# Reshaping a minibinder against toluene tolerance protein

The target is toluene tolerance protein from Pseudomonadota: MGVADSLSTALRLGLSTLSVLCAFSLPGPSVADENVAQQAGPDQVVRSVTEQVMRVVADANTYFDEDPERYYREIDSALAELVDWRGFATAVMGDYYSRGRSMDSAGRKNLKRQRDLFAQTLREGLIQSYAKGLLAFGGAQMEVQGVEASPQSARIASVTQLVYGEADRVYTIRYQMGQYKDGAWRLRNLIIETINLGEIYRNQFSALAKEADDDLDVVISRWNDTISAQAEELTSE

The starting design is a 68-residue minibinder: MDEEILEDFAEDMGLTVEEARELAKKTKGEDLFNPFDFDSDDDSDIENHGKAEEYRKLFDKLYEEANK

Co-folded model of the target and the binder:
């Protein structure tokens, strides 16, 4: 199986599925109103962020045509308590970040600059894809089905969310959650159906880095265009 | 080297080494603890990420050996 075929399939499923499946639950009192994020369980965090996101989507029709950037910023803000973008960037970079162990101080500083730039690049691309999917998709329901504690550690849990789309399609999203030192549960990885987003992006980063002769600034600069082109190619067959 | 990494993992997770070894037989590195599993700050993030990558690679290796 070719890397291009696997990546294309995963990108189409991940991006298209998220776009089609981002669904509404009827809002109820949320954990966010209790102001106890350190004590909120991982399922409560996922529910609360989902409710915040759905409120942003519901309001967007009043301003999106005139200020689409506001919509993207508000979705981004709603995800801020859930997503550690710097942590996601380091995981995607994989060995390309761990090479910093053997670098001098100047090399490590440059690597952290690159990681921070990549985190912003990932954030911008994923927020746009997610937010556009939510706007294009209306009326579907989401349900947090359960929480599964990890045998590895009490600080690790998987939250399963069902997304009920059109045409009786049901998608499973697994949020791999970790509890940080401050007590807050944050997203560590996302698995859509059987597609591990972190591993797909890690493999793509490695492929681009090899192609760019390990020039990470080139990888980062090409990242969103490469991901978008592959997704667009699949949809325009 | 593999035994030292497994011992470090077990200590980090509060497991015995035997518990960690049994976990490794049934857990792929990609499913183990997502590379995002460690708290990081600017002073220690490169080192902590390096340990996470070592654990992931070890578990991939041990899983493959156990499930050939």
């Amino acid at each position: 199986m070719g890397v291009a075929d696997s990546l294309s399939t995963a990108l189409r499923l991940g991006l298209s599925t998220l776009s089609v499946l981002c669904a509404f639950s009827l809002p109820g009192p949320s954990v966010a109103d209790e102001n106890v994020a350190q004590q909120a369980g991982p399922d409560q965090v996922v529910r609360s962020v989902t409710e915040q996101v759905m409120r942003v989507v519901a309001d967007a029709n009043t301003y999106f045509d005139e200020d689409p950037e506001r919509y993207y910023r508000e979705i981004d803000s709603a995800l801020a308590e859930l997503v550690d973008w710097r942590g996601f960037a380091t995981a995607v970079m994989g060995d390309y970040y761990s090479r910093g162990r053997s670098m001098d101080s100047a090399g490590r500083k440059n690597l952290k600059r690159q990681r921070d730039l990549f985190a912003q690049t990932l954030r911008e691309g994923l927020i746009q894809s997610y937010a556009k999917g939510l706007l294009a998709f209306g009326g579907a329901q989401m349900e947090v089905q359960g929480v599964e504690a990890s045998p590895q550690s009490a600080r690790i849990a998987s939250v399963t969310q069902l997304v009920y789309g059109e045409a009786d399609r049901v998608y499973t999203i697994r949020y791999q959650m970790g509890q940080y030192k401050d007590g807050a549960w944050r997203l560590r990885n996302l698995i859509i159906e059987t597609i591990n987003l972190g591993e797909i992006y890690r493999n793509q980063f490695s492929a681009l880095a090899k192609e760019a002769d390990d020039d990470l600034d080139v990888v980062i600069s090409r990242w969103n265009d490469t991901i978008s082109a592959q997704a667009e190619e699949l949809t325009s067959e | 080297m593999d035994e030292e990494i497994l011992e470090d993992f077990a200590e980090d997770m509060g497991l015995t080494v035997e518990e960690a070894r049994e976990l490794a037989k049934k857990t792929k590195g990609e499913d183990l603890f997502n590379p995002f599993d460690f708290d990081s700050d600017d002073d220690s993030d490169i080192e902590n990420h390096g340990k996470a990558e070592e654990y992931r690679k070890l578990f991939d290796k041990l899983y493959e050996e156990a499930n050939k």

The site has a helical face around target Y97, bordered by positively charged R86, R101, K112 and R115. The binder lays its fourth helix here and meets those charges with acidic side chains. Its middle section reaches a loop and strand region containing target Q152, R155 and I156.

All structures and binding effects here are computed, not measured in a laboratory. Each variant is built on and compared with the template, the best design so far. Replacements are always in the binder, and residues numbered above 68 belong to the target.

## L23I+D31F

This variant ranks higher and becomes the template. Binder D31 only grazes the target, whereas F31 rests against target F88, A91, N189, G198 and R202. I23 keeps the leucine's contact with Q152 and adds P151. Covering a partly nonpolar patch with an aromatic ring plausibly helps, though neither replacement is tested alone.

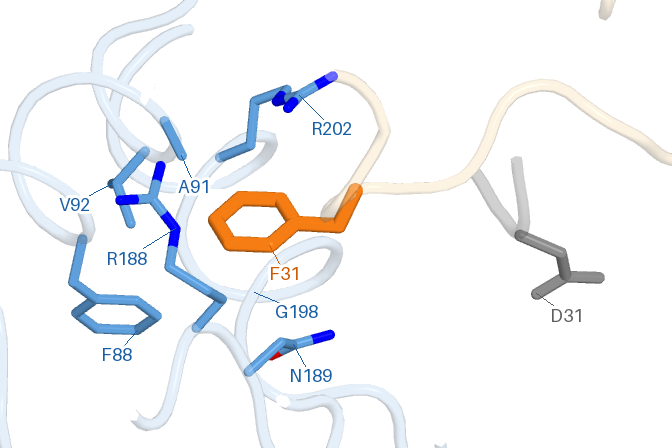
D31F, with the old binder laid onto the new pose, shows the old side chain in gray, the new in orange, and target residues including F88, A91 and R202 in blue. The close-ups each come from a single predicted structure, whose polar contacts are dashed; the description keeps to bonds found in a majority of the models.

## D37N+E53P+R56M

The combination is far inferior by the score, so the template stays. Binder D37 and E53 originally form salt bridges with target R188 and R202, while R56 sits against R202. The variant cannot be placed reliably on the target. Losing the acids may hurt, as may putting proline, which lacks a backbone hydrogen bond donor, inside the fourth helix.

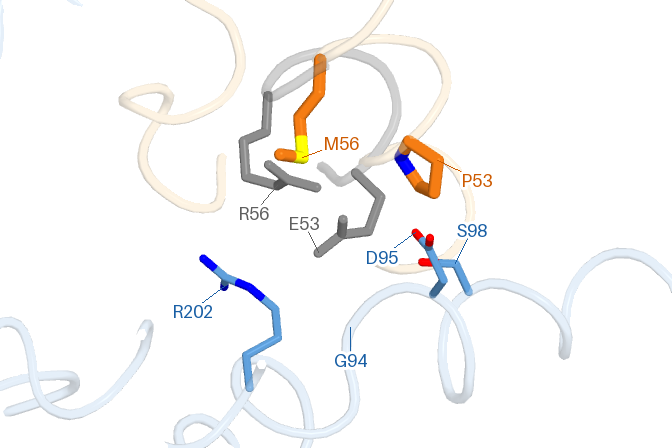
E53P+R56M is shown with target G94, D95, S98 and R202.

## E30D

The ranking is essentially unchanged, and E30 is retained. The binder's glutamate hydrogen bonds to target Q176, while the shorter aspartate only brushes Q176 and E199. That hydrogen bond appears to contribute little.

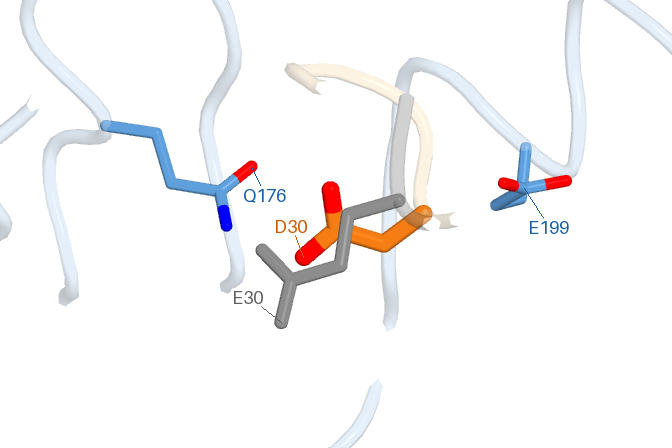
E30D is shown beside target Q176 and E199.

## D43I

This replacement is predicted to weaken binding and is dropped. Binder D43 skims target K112, and I43 makes similarly faint contact with R108. Elsewhere, binder F31 loses its contact with R202. An acid probably suits these positive surroundings better than a hydrophobic side chain with little to bury itself against.

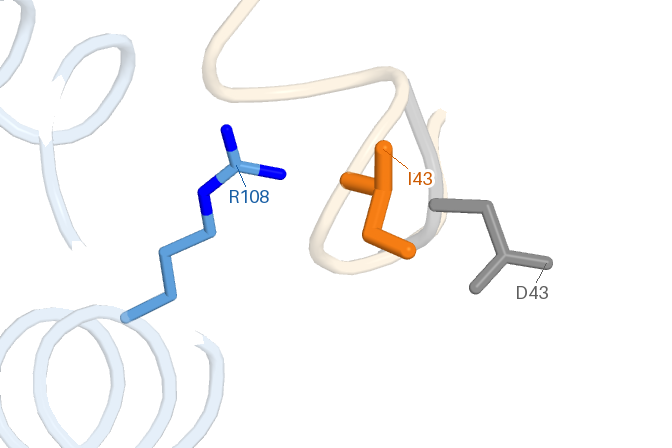
D43I is shown with target R108.

## E11K+H49N+G50A

Together these are superior by the score, and all three enter the template. Binder N49 preserves the histidine's contact with target Y97 and its hydrogen bond to the G94 backbone, and adds a hydrogen bond to S98. A50 trades glycine's backbone hydrogen bond to R101 for packing against S98 and R101. Position 11 has no lasting target contact in either form.

A closer fit and alanine's preference for helices may outweigh the salt bridges lost from binder D37 to R188 and from binder E54 to R101. The individual contributions remain unresolved.

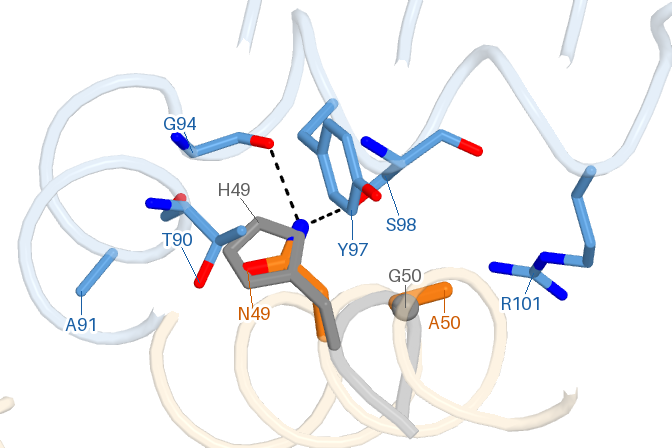
H49N+G50A is shown among target residues including G94, Y97, S98 and R101.

## I23Y+L32Y+D45I

This variant ranks far lower and is set aside. Binder D45 hydrogen bonds to target Y97 and forms salt bridges with K112 and R115, none of which isoleucine can do. L32 nestles against I156, Q176 and R188, but Y32 finds no stable partner. Position 23 shifts from P151 to Q152. Both the polar and the packing losses could matter, and new contacts elsewhere do not compensate.

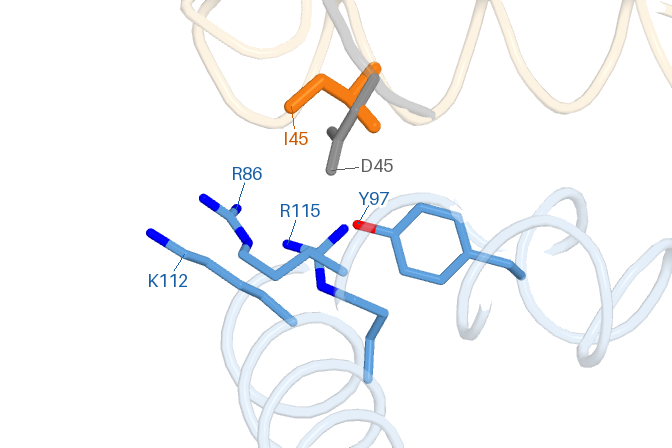
D45I is shown with target R86, Y97, K112 and R115.

## P35D

Predicted binding weakens sharply, so P35 stays. This proline, in the binder's third helix, lies against target S153 and R155. With aspartate there is no dependable bound arrangement, even though an acid near R155 might look attractive. The ring's shape or its restraint on the backbone seems to matter more than a possible charge pair.

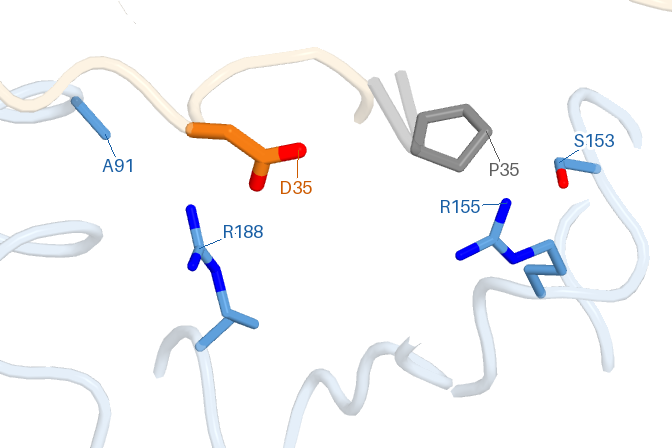
P35D is laid onto the earlier design's pose, with target A91, S153, R155 and R188.

## N34Y+P35Q+D39Y

The result is far inferior by the score and is discarded. In the template, binder N34 has only a glancing contact with target I156, but P35 meets S153 and R155, and D39 forms a salt bridge with R155 while touching K181. The variant's placement is too uncertain to assign new contacts. Losing proline may again be costly, though the tyrosines could share the blame.

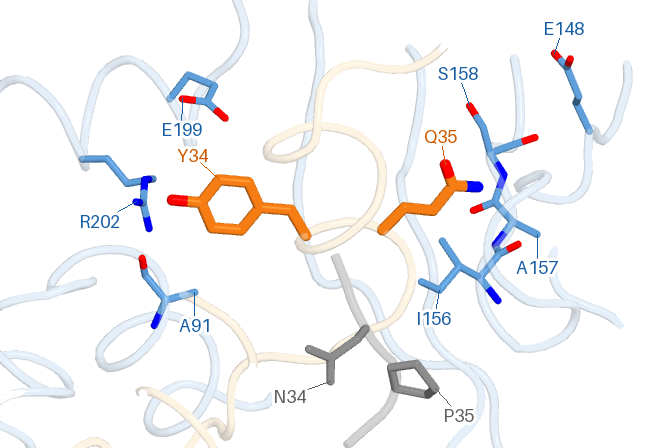
N34Y+P35Q is laid onto the earlier design's pose, with target residues including E148, I156 and S158.

## P35Q+E53K

This pair ranks much lower, leaving the template unchanged. It removes the proline's packing against target S153 and R155 and reverses the charge at binder position 53. Lysine could relieve repulsion from target D95, but it gives up the salt bridge to R202. No trustworthy pose emerges to show that trade, and the loss of proline alone might account for the result.

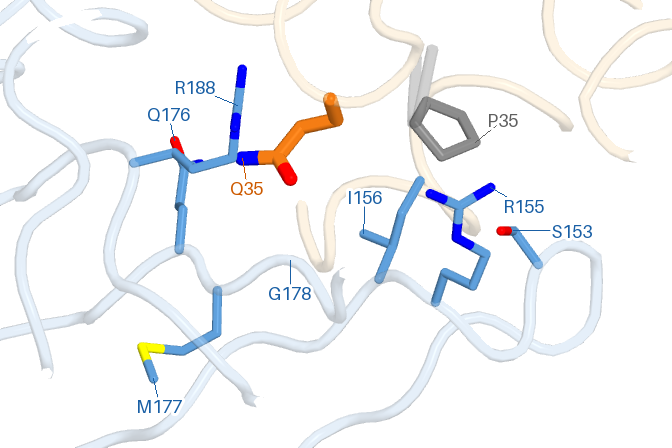
P35Q is shown with target residues including S153, R155 and I156.

## D39N+D42N

Neutralizing these acids is predicted to weaken binding, and both aspartates stay. Binder N39 loses the salt bridge to target R155 and only skims D84, R86 and Y180. N42 retains the backbone hydrogen bond to K112 but loses the salt bridges to R86 and R115. Binder F38 also shifts from I156 and G178 toward G87 and T90. Because asparagine is about the size of aspartate, charge is the likely missing ingredient at one or both positions.

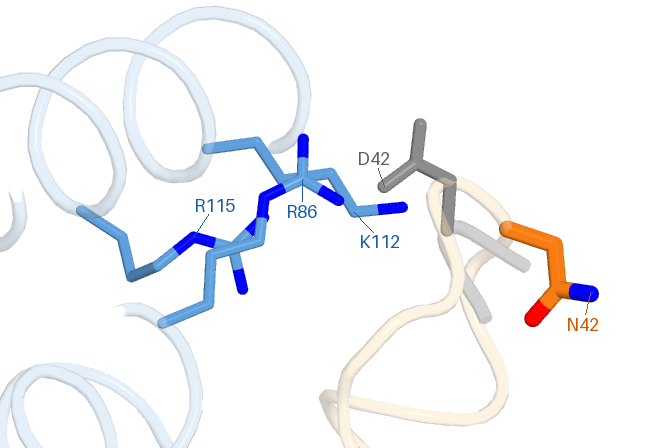
D42N is shown with target R86, K112 and R115.

## N34F

This variant ranks higher and takes over as the template. Binder N34 lightly brushes target I156, and F34 does no more with Q152. Meanwhile, binder R56 stops packing against R202. The gain belongs to this single replacement, but the contacts do not explain it.

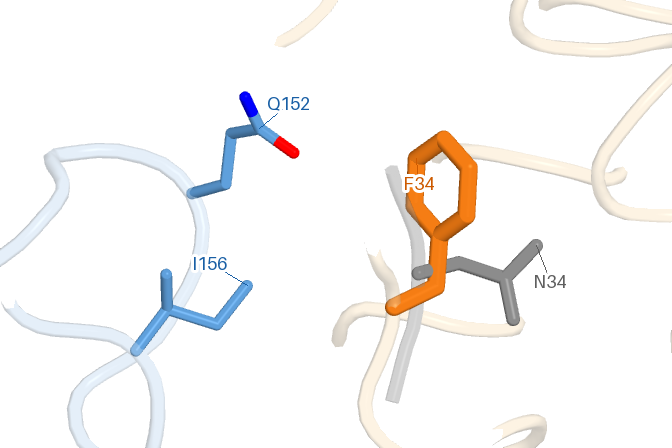
N34F is shown beside target Q152 and I156.

## E47K+R56H+K57V

By the score this set is far inferior, and none of it is kept. Binder E47 and K57 form salt bridges with target R101 and D95, respectively, whereas K47 and V57 make no persistent contact. H56 only grazes R202, and binder F31 loses F88 and A91. Any relief from taking arginine away from R202 seems small beside these losses.

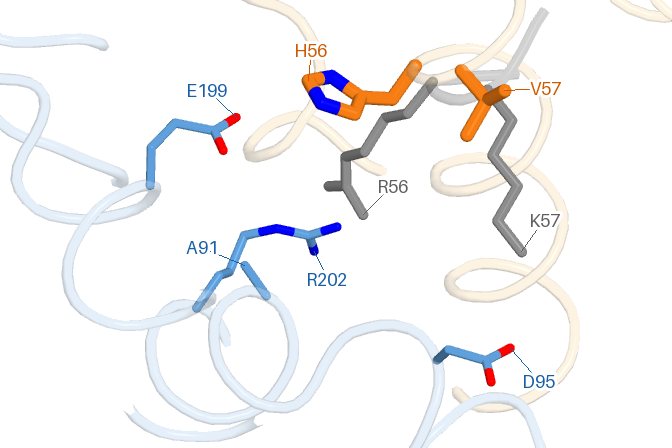
R56H+K57V is shown with target A91, D95, E199 and R202.

## R56Y

Tyrosine here ranks far lower, so R56 remains. The binder's arginine sits near the like charge of target R202, which makes it look dispensable, yet the variant has no convincing bound pose. The contacts offer no clear reason. Methionine and histidine also appear here in much poorer variants, but only tyrosine is tested alone.

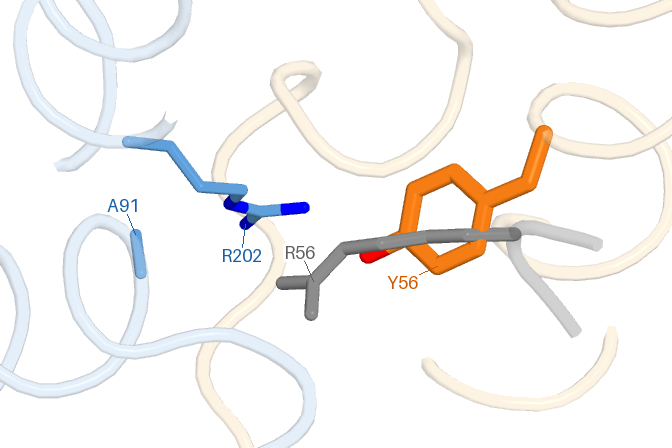
R56Y is shown with target A91 and R202.

## D39Q+N49Y

The pair is predicted to weaken binding greatly and is not carried forward. Binder Q39 leans on target Y180, giving up the salt bridge to R155 and a hydrogen bond to the K181 backbone. Y49 spreads over T90, A91, G94 and Y97 but lacks asparagine's hydrogen bonds to G94 and S98. Binder F38 also loses I156, G178 and Y180. The added bulk apparently cannot make up for the lost polar contacts and packing.

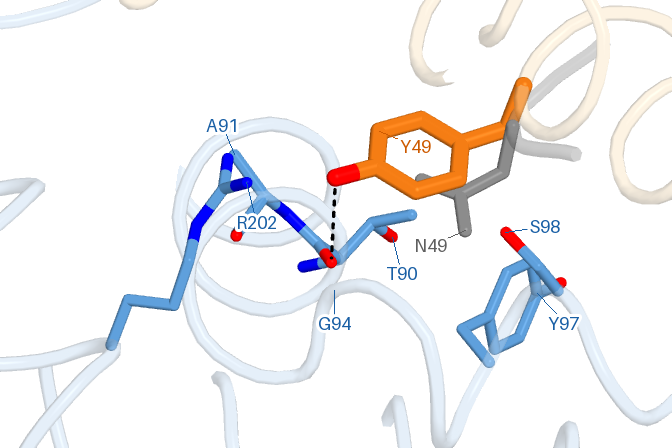
N49Y is shown among target residues including T90, G94, Y97 and S98.

## F34V+S40M+D45E

This variant ranks much lower, and the template stands. Binder position 34 exchanges a faint contact with target Q152 for one with R188. M40 just reaches R86, where serine has no regular partner. E45 keeps the aspartate's interactions with Y97 and R115 and even adds a salt bridge to R86.

Elsewhere, binder M13, E30 and F38 lose their packing against Q152, E199 and I156, respectively. Removing the favorable F34 may contribute, or the longer acid may shift the binder, but this variant cannot separate the causes.

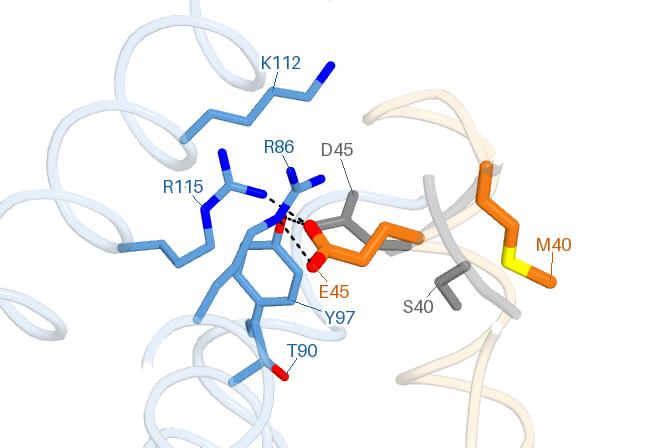
S40M+D45E is shown with target R86, T90, Y97, K112 and R115.

## The final design: E11K+L23I+D31F+N34F+H49N+G50A

The best design is the template left by N34F. It ranks far higher than the start, and its interface is predicted with confidence.

Its sequence is: MDEEILEDFAKDMGLTVEEAREIAKKTKGEFLFFPFDFDSDDDSDIENNAKAEEYRKLFDKLYEEANK

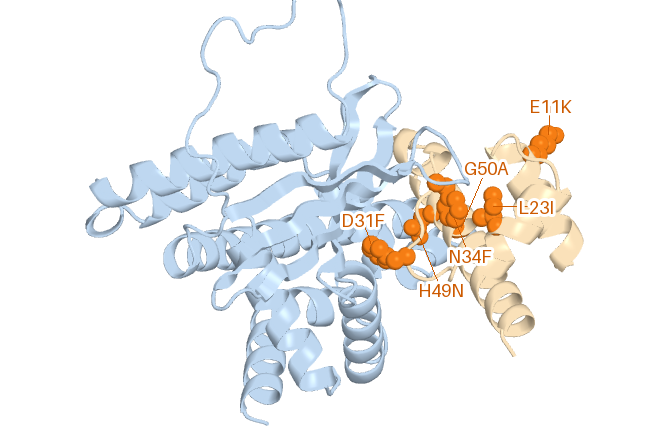
The whole final complex shows the target in pale blue and the binder in pale orange, with side chains that differ from the start as orange spheres.

## What this target wants from a binder

The predictions favor nonpolar rings in the binder's middle section. F31 covers the target patch around F88, A91 and V92, while F33 meets R188 and N189, and F38 lies against I156 and Y180. Proline is preferred at position 35, and phenylalanine at 34 despite its sparse contact.

Along the target's positive rim, they favor short acids: binder D39 facing R155, D42 facing R86 and R115, and D45 facing Y97 and R115. Further along the fourth helix, the preferred combination has hydrophobic I46 against Y97, a compact hydrogen bonding residue at 49 and alanine at 50. Binder E47, E53 and K57 supply opposite charges for target R101, R202 and D95.

The clearest things to avoid, each tested alone, are aspartate at 35, isoleucine at 43 and tyrosine at 56. The combined variants also argue against removing salt-bridging charges or disturbing the packing of F31 and F38, even when new contacts appear elsewhere.